The binder, a nanobody, covers a helical face of a bacterial four-helix bundle protein, where small hydrophobic side chains and an exposed tyrosine lie among charged residues. All structures and binding effects described here are computed estimates, and only experiments could confirm them.

Target sequence: MAQKPTPKIKSFKDLQIWRKSVKVVEDIYVATRTFPKEELYGLTSQMRRSAVSVPSNISEGFARFHNKEYRQFLYMSLGSCAELSTQIIIASRLKYINNAKADILLYNIDEVSKMTMGLIKKLNTND

Starting nanobody: DVQLVESGGGLVQAGGSLGLSCAASGTISLLNMMGWYRQAPGKQREMVATSTRGGSTYYADSAKGRFTISRDNAKNTVYLQMNSLKPEDTAVYYCNYAEIGPDGGFSEYWGQGTQVTVSS

In silico complex, binder last:
């Protein structure tokens, strides 16, 4: 069975994908603070939930013993990245986020996605 | 529980500079943002600058180019350097700490405020 990379990574908090994804969470909460009040239980809540899911799935996958499970959670994180990216595009079209801010958020999410896919490709599940 | 200790503030001439600081203590979340809001007489409280624990910064249009927010994550302390001050910057400045819980919950804490007065 494949094993996680060792030993310089002591905790999921040491993972670059986790660290970058929590930065994205904070940025989404800042951005959504200025959304209209009618969105509080709509787009605001949905975007915050999608953002939090990214690092949550990374940390849960890291806690799993088998790389097969780890990869499944990492794929779930990628799904949340895609959902969040779509929601940012929608928010930008609704003028809740200006284009420059949306571009920065999308770039940062894309970076997390690419790094997460890189980790998925390195995980060996042949056993 | 989070406690905020603000310092700085005071009276300064137009064109001058002033620094504010705010230290957060207690149980500090892994996901948080700290910043400064201000409230001038007869106006609503408005965001001035926000710094996330992850290093992102945000500024109100009125502050861009003149104010700089920074933070020291080891000390959980945020700083606001205010340059080229104008009488319109006169307000009570409030430190804000906000955090994101594991369930996505959002909690805010506010400082007592410090007066900044810019004389012409």
């Amino acid at each position: 069975m494949a094993q996680k990379p060792t030993p310089k990574i002591k905790s999921f908090k040491d993972l670059q994908i986790w660290r970058k994804s929590v930065k994205v969470v904070e940025d989404i909460y800042v951005a959504t603070r200025t959304f209209p009040k009618e969105e509080l239980y709509g787009l605001t809540s949905q975007m915050r939930r999608s953002a939090v899911s990214v690092p949550s799935n990374i940390s849960e996958g890291f806690a799993r013993f088998h790389n097969k499970e780890y990869r499944q959670f990492l794929y779930m994180s990628l799904g949340s990245c895609a959902e969040l990216s779509t929601q940012i595009i929608i928010a930008s079209r609704l003028k809740y986020i200006n284009n420059a801010k949306a571009d920065i958020l999308l770039y940062n999410i894309d970076e997390v996605s690419k790094m997460t896919m890189g980790l998925i490709k390195k995980l060996n599940t042949n056993d | 529980d989070v406690q905020l200790v603000e310092s700085g503030g005071g009276l300064v001439q137009a064109g001058g500079s002033l620094g504010l600081s705010c230290a957060a203590s207690g149980t500090i979340s892994l996901l948080n943002m700290m910043g400064w809001y201000r409230q001038a007489p007869g106006k609503q409280r408005e965001m001035v600058a926000t710094s996330t624990r992850g290093g992102s910064t945000y500024y109100a249009d009125s502050a861009k180019g003149r104010f700089t927010i920074s933070r020291d994550n080891a000390k959980n302390t945020v700083y606001l350097q205010m340059n080229s001050l104008k009488p319109e910057d006169t307000a009570v400045y409030y430190c804000n700490y906000a955090e994101i819980g594991p369930d996505g919950g959002f909690s805010e804490y506010w400082g007592q405020g410090t007066q900044v007065t810019v004389s012409s």

Residues are numbered sequentially along each chain, without an antibody numbering scheme. At the start, the binder's CDR1 and CDR2 loops cover target V22 through V30 and hydrogen bond to target K23, E26 and D27. CDR3 lies against target Y29 and R33. Each variant is made from the working design, the best so far, and is compared with it.

The variant M33I/I100V/F106Y is predicted to weaken binding. Binder I33 in CDR1 still rests on target V30, and Y106 in CDR3 trades packing against target R33 for a hydrogen bond. Also in CDR3, binder I100 reaches target V25, E26 and Y29, whereas the shorter valine reaches only Y29. Thinner packing may be the cost, though the edits cannot be separated. The starting sequence remains the working design.

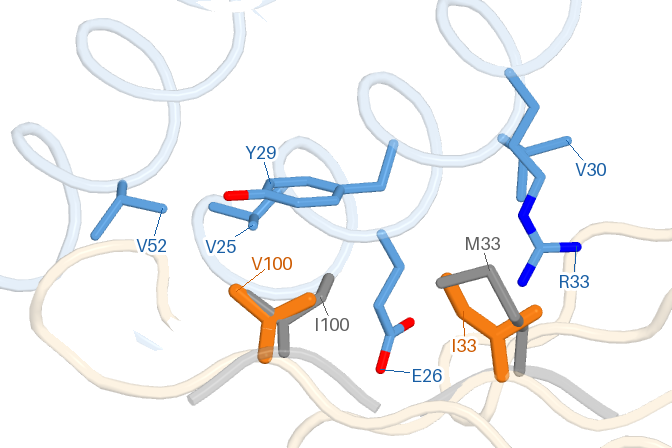
M33I and I100V near target V25, E26, Y29 and V30, with old side chains in gray, new ones in orange and target residues in blue. Here and below, any dashes link polar atoms that lie close in one sampled model; the text counts only contacts that most of the models share.

With T52M/S56Q/F106W, predicted affinity is much lower, and the variant is dropped. In the working design's CDR2, T52 sits against target E26 and S56 hydrogen bonds to target K23 and D27, while binder F106 lies on target Y29 and R33. Every replacement is larger, so crowding is plausible, but the variant has no reliable modelled placement in which to check this.

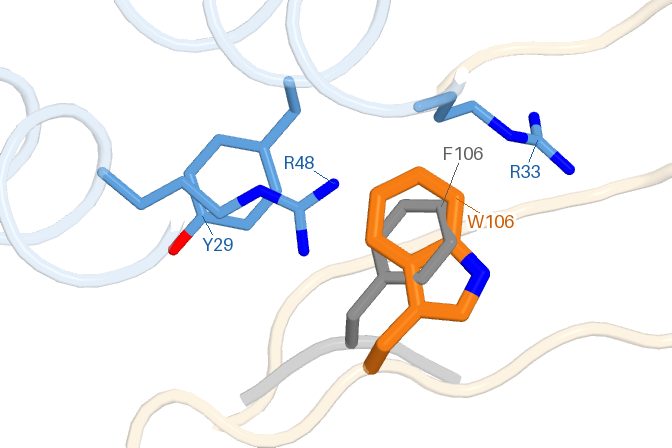
F106W, overlaid on the earlier design's pose, with target Y29, R33 and R48.

L30Y/R53K/G104D is predicted to diminish binding sharply and is set aside. Binder L30 in CDR1 and R53 in CDR2 only graze the target beforehand, while the backbone of G104 in CDR3 hydrogen bonds to target Y29. Aspartate there adds charge and restricts a flexible backbone, which might disturb the loop. The new complex is too uncertain to show which edit is responsible.

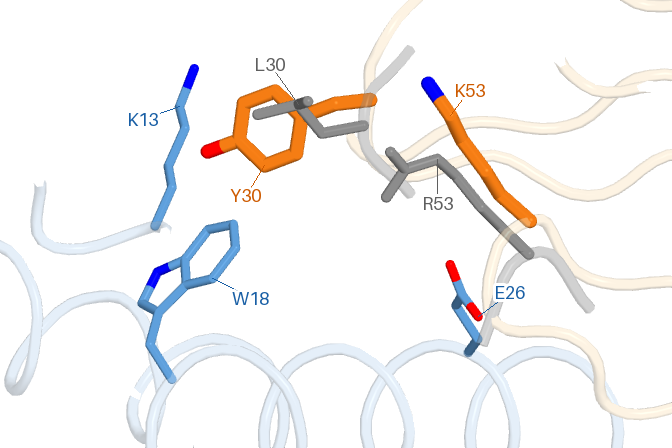
L30Y and R53K beside target K13, W18 and E26.

For N96D, predicted binding is improved. The asparagine, at the base of the binder's CDR3, hardly meets target R33, but aspartate forms a salt bridge with it, joining the one from binder E108. Framework residue Y37 loses its hydrogen bond to the same arginine, so the charge pairing appears to outweigh that loss. N96D enters the working design.

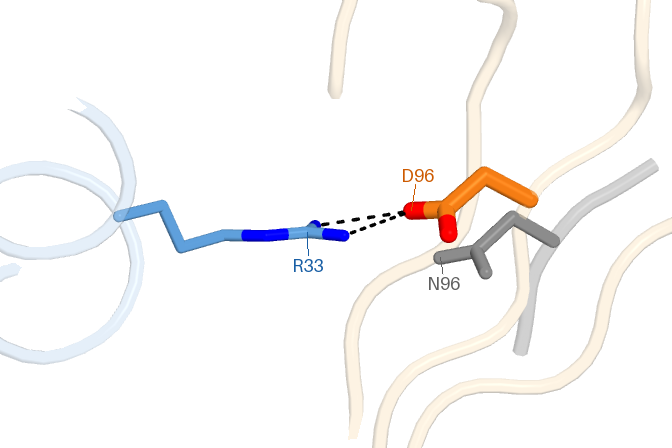
N96D and target R33.

L31I/G54Q/F106L is predicted to boost binding. In CDR2, glutamine keeps the backbone hydrogen bond that binder G54 makes to target E26 and lays its side chain along target V22, K23 and E26. Binder I31 in CDR1 holds target V22 and E26 but lets go of V25, and L106 covers target Y29 and R33 as phenylalanine does.

Nearby, binder M33 gains target Y29 and binder R53 gains a backbone hydrogen bond to target E26, while binder I100 withdraws from target V25 and E26. The surface newly covered by glutamine is a plausible source of the gain, though it is not tested alone. All three edits are carried forward.

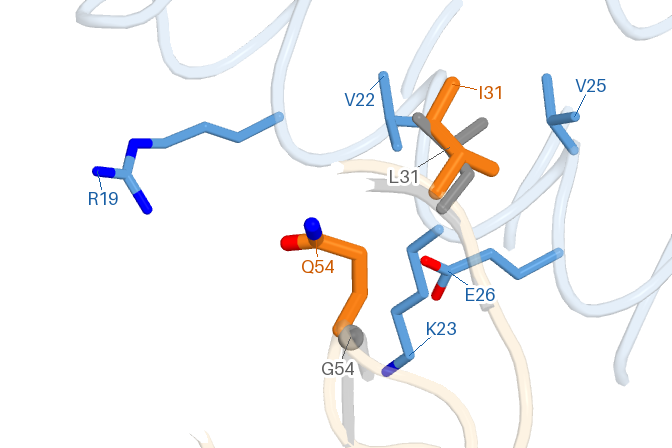
G54Q and L31I with target V22, K23, V25 and E26.

Predicted affinity is far lower for T52A/R53I/G104L, which is not kept. Binder T52 by now hydrogen bonds to target E26, which alanine's side chain cannot do. The backbone bond from binder position 53 to that glutamate also disappears, as do the bonds from binder N32 to target E26 and binder S56 to target D27. Binder L104 keeps its backbone bond to target Y29 and adds packing on R49 and V52, but this apparently cannot offset the eroded polar network.

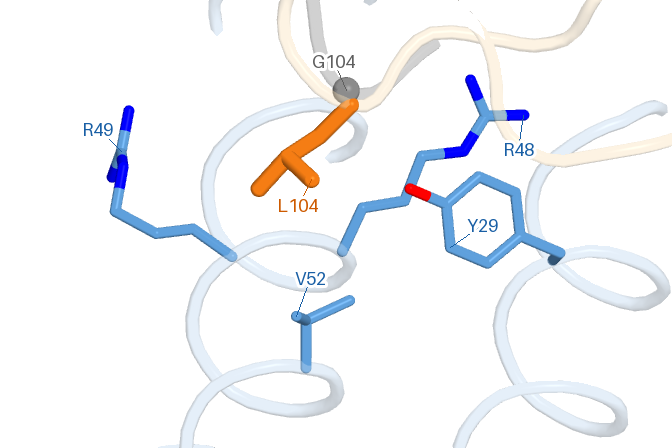
G104L among target Y29, R48, R49 and V52.

T52V/Q54L/L106Y is predicted to weaken binding greatly, so the working design stands. Valine has the shape of binder T52 without the hydroxyl that bonds to target E26. Leucine replaces the polar Q54 next to target K23 and E26, and tyrosine puts a ring back against target Y29 and R33. Stripping polar groups from a charged patch may be costly, but no dependable structure emerges to confirm it.

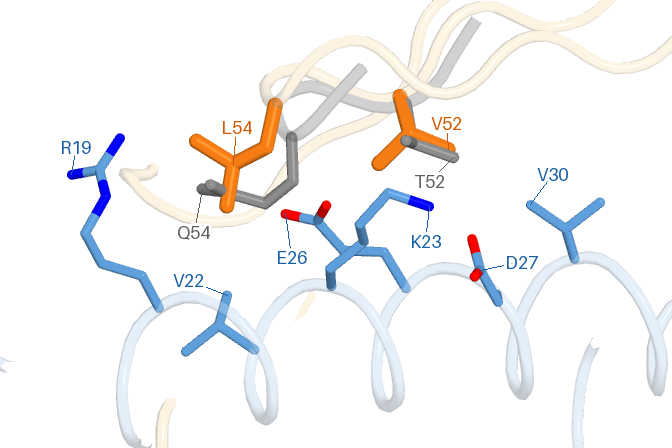
Q54L and T52V near target V22, K23, E26 and D27.

In Y58N/D96P/G104V, predicted binding is strongly reduced, and the edits are discarded. Binder Y58 in CDR2 hydrogen bonds to target D27 and packs against V30 and K101, a span that asparagine is probably too short to cover. Proline cannot make binder D96's salt bridge to target R33, and valine constrains the loop at binder G104. Any of these could matter, as the variant's position on the target is unresolved.

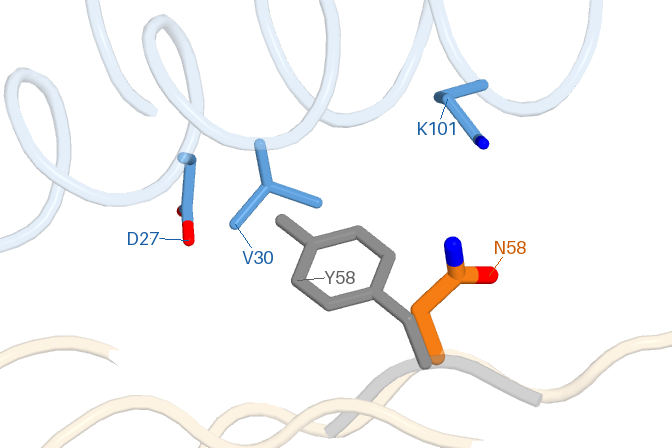
Y58N, superimposed on the earlier design's pose, with target D27, V30 and K101.

L30F/D96N/G104Y is predicted to strengthen binding. At binder position 30, leucine touches target K13, whereas phenylalanine settles on the hydrophobic W18 and V22. Binder Y104 packs against target R48, R49 and V52, and its backbone hydrogen bond shifts from target Y29 to R48. An aromatic ring suits the flat guanidinium groups and aliphatic stems of arginines.

Binder position 96 returns to asparagine, exchanging the salt bridge to target R33 for a hydrogen bond. Since aspartate is favored when tested alone, the two aromatics probably supply the gain, in unknown shares. This variant becomes the working design.

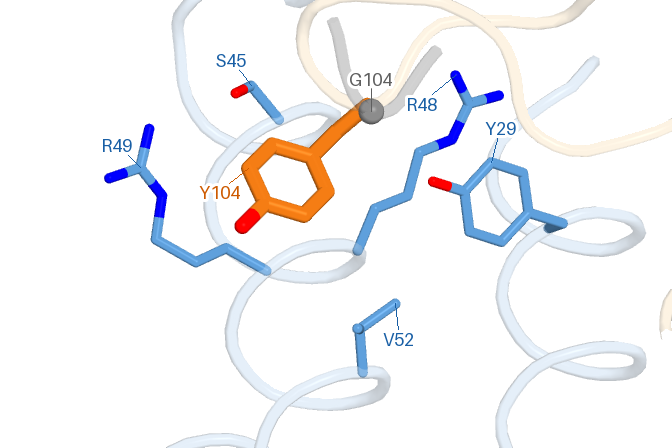
G104Y with target Y29, R48, R49 and V52.

Y104D alone makes predicted affinity much lower and is rejected. An acid might seem a natural partner for target R48 and R49, yet the model finds no convincing way to seat this variant. The likely lesson is that binder Y104's broad packing on those arginines and target V52 is worth more than a short, charged side chain can offer.

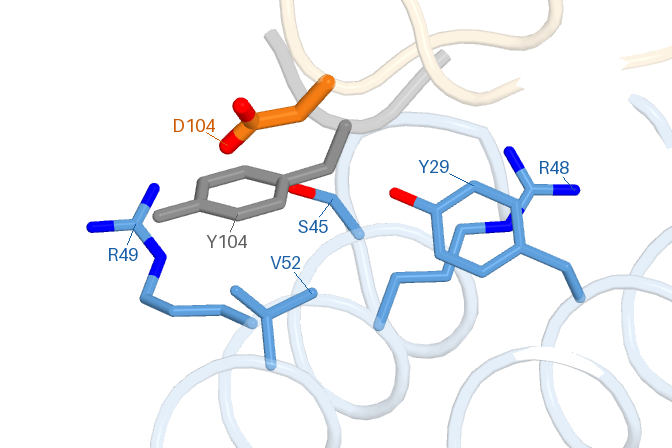
Y104D, placed on the earlier design's pose, near target R48, R49 and V52.

With L106I, predicted binding is essentially unchanged. Both isomers pack against target Y29 and R33, and isoleucine also reaches target R48 without evident benefit. This CDR3 position seems to accept either branching pattern, and the working design keeps leucine.

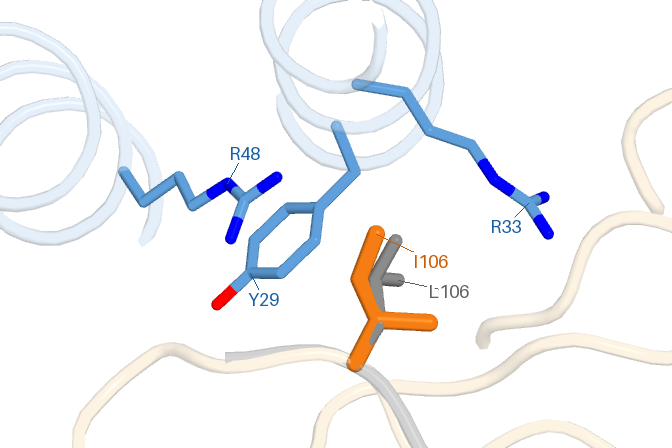
L106I beside target Y29, R33 and R48.

R53L/Y58M/E108D is predicted to diminish binding substantially and goes no further. Binder D108 preserves the glutamate's salt bridge to target R33. However, binder L53 lacks the backbone bond to target E26, and M58 keeps target V30 while losing the tyrosine's hydrogen bond to D27 and its packing on K101.

CDR1 loosens too, with binder F30 leaving target V22, and binder I31 and N32 losing their hold on target E26. New hydrogen bonds from binder Q54 to the backbone of target R19 and from binder S56 to target K23 seem insufficient compensation.

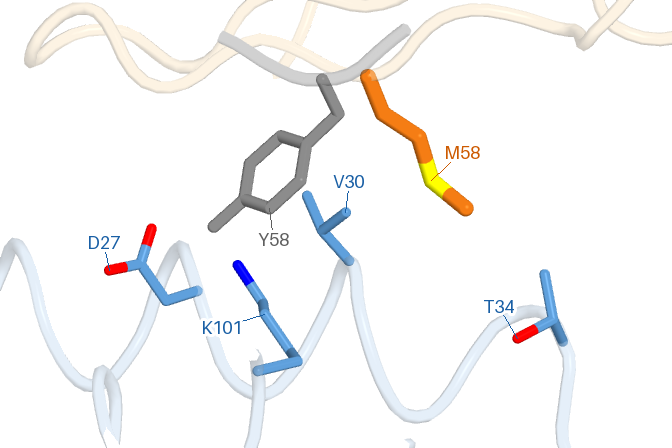
Y58M with target D27, V30 and K101.

For F30L/I100L/L106I, predicted binding is greatly reduced, leaving the working design as it is. The edits remove the binder's ring from target W18 and V22 and reshape both aliphatic residues that rest on target Y29. Because L106I is neutral alone, suspicion falls on the other two edits or on the combination. The modelled complex is too unreliable to say more.

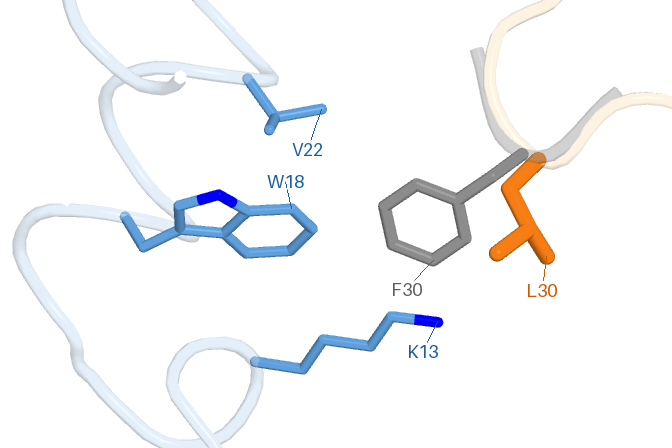
F30L, mapped onto the earlier design's pose, near target K13, W18 and V22.

G105T leaves predicted affinity about the same. Glycine and threonine at this CDR3 position both merely brush target Y29 and R48, so the added side chain finds little to do. Binder Y37 picks up packing on target R33 with no clear effect, and glycine is retained.

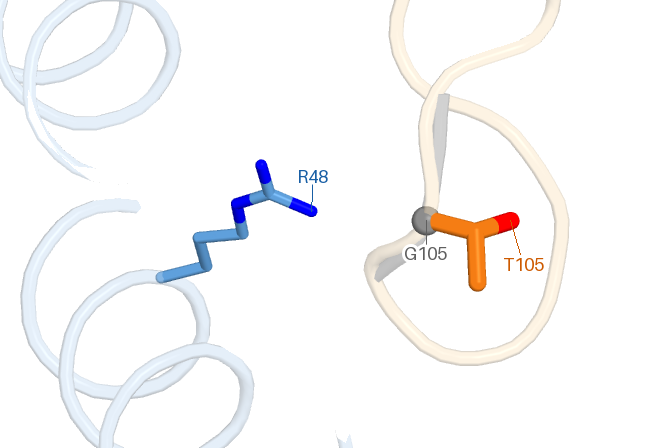
G105T next to target R48.

S56R/A98G/Y104M is predicted to weaken binding severely and is not adopted. Binder S56 hydrogen bonds to target D27, and arginine, though complementary in charge, may be too long for that spot. Binder A98 in CDR3 scarcely contacts target R33, while methionine replaces the ring lying on target R48, R49 and V52. Losing that ring could contribute, as with Y104D, but without a trustworthy pose the cause stays open.

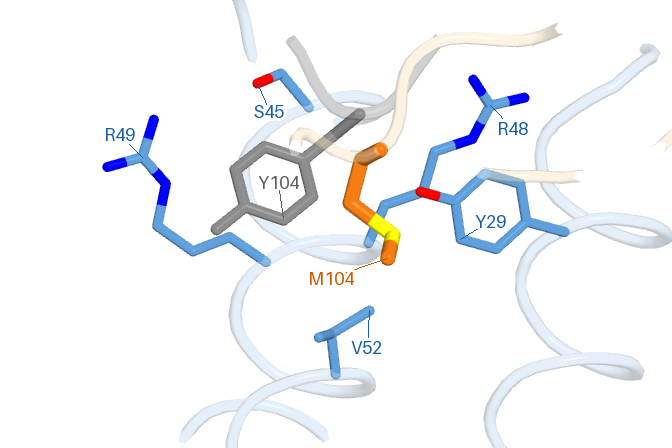
Y104M, shown on the earlier design's pose, with target R48, R49 and V52.

With T52R, predicted affinity is far lower, and threonine stays. Binder T52 both packs against target E26 and hydrogen bonds to it. Arginine offers the opposite charge to that glutamate, yet yields no credible bound arrangement. Together with the methionine, alanine and valine variants, which carry other edits, this suggests that the position needs both small size and a hydroxyl.

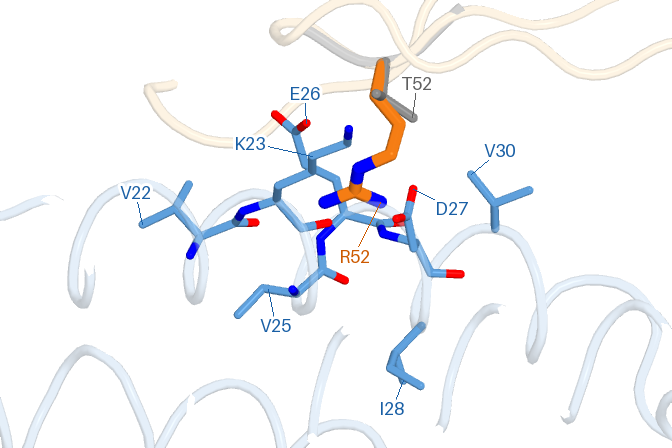
T52R, overlaid on the earlier design's pose, near target K23, E26, D27 and V30.

The best design overall differs from the start by L30F/L31I/G54Q/G104Y/F106L. Its predicted affinity is far higher, and its interface is modelled with confidence.

Final nanobody: DVQLVESGGGLVQAGGSLGLSCAASGTISFINMMGWYRQAPGKQREMVATSTRQGSTYYADSAKGRFTISRDNAKNTVYLQMNSLKPEDTAVYYCNYAEIGPDYGLSEYWGQGTQVTVSS

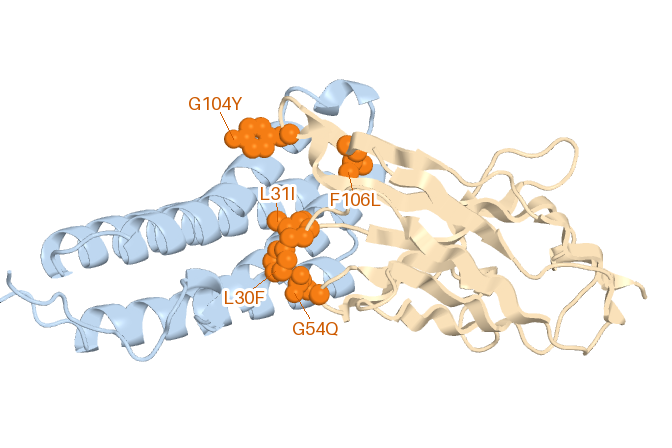
The whole final complex, with the target in pale blue, the binder in pale orange and the side chains that differ from the start as orange spheres.

The predictions favor a binder that meets target E26 and D27 with a close network of hydrogen bonds. It comes from the hydroxyls of binder T52, S56 and Y58 and from backbone bonds at binder N32, R53 and Q54, with the glutamine also covering target V22 and K23. Target R33 is best served by acidic or polar partners: an acid at binder position 108, and aspartate or asparagine at 96, with aspartate ahead in the direct comparison.

Around this polar center, the predictions favor aromatics at both ends, binder F30 on target W18 and V22 and binder Y104 on target R48, R49 and V52. Between them, binder I31, M33, I100 and either leucine or isoleucine at 106 supply hydrophobic packing along the helix from target V22 to R33. The changes to avoid are those that strip CDR2 of its hydroxyls, put bulk at binder position 52, or give up a good fit for opposite charge alone, as T52R and Y104D do.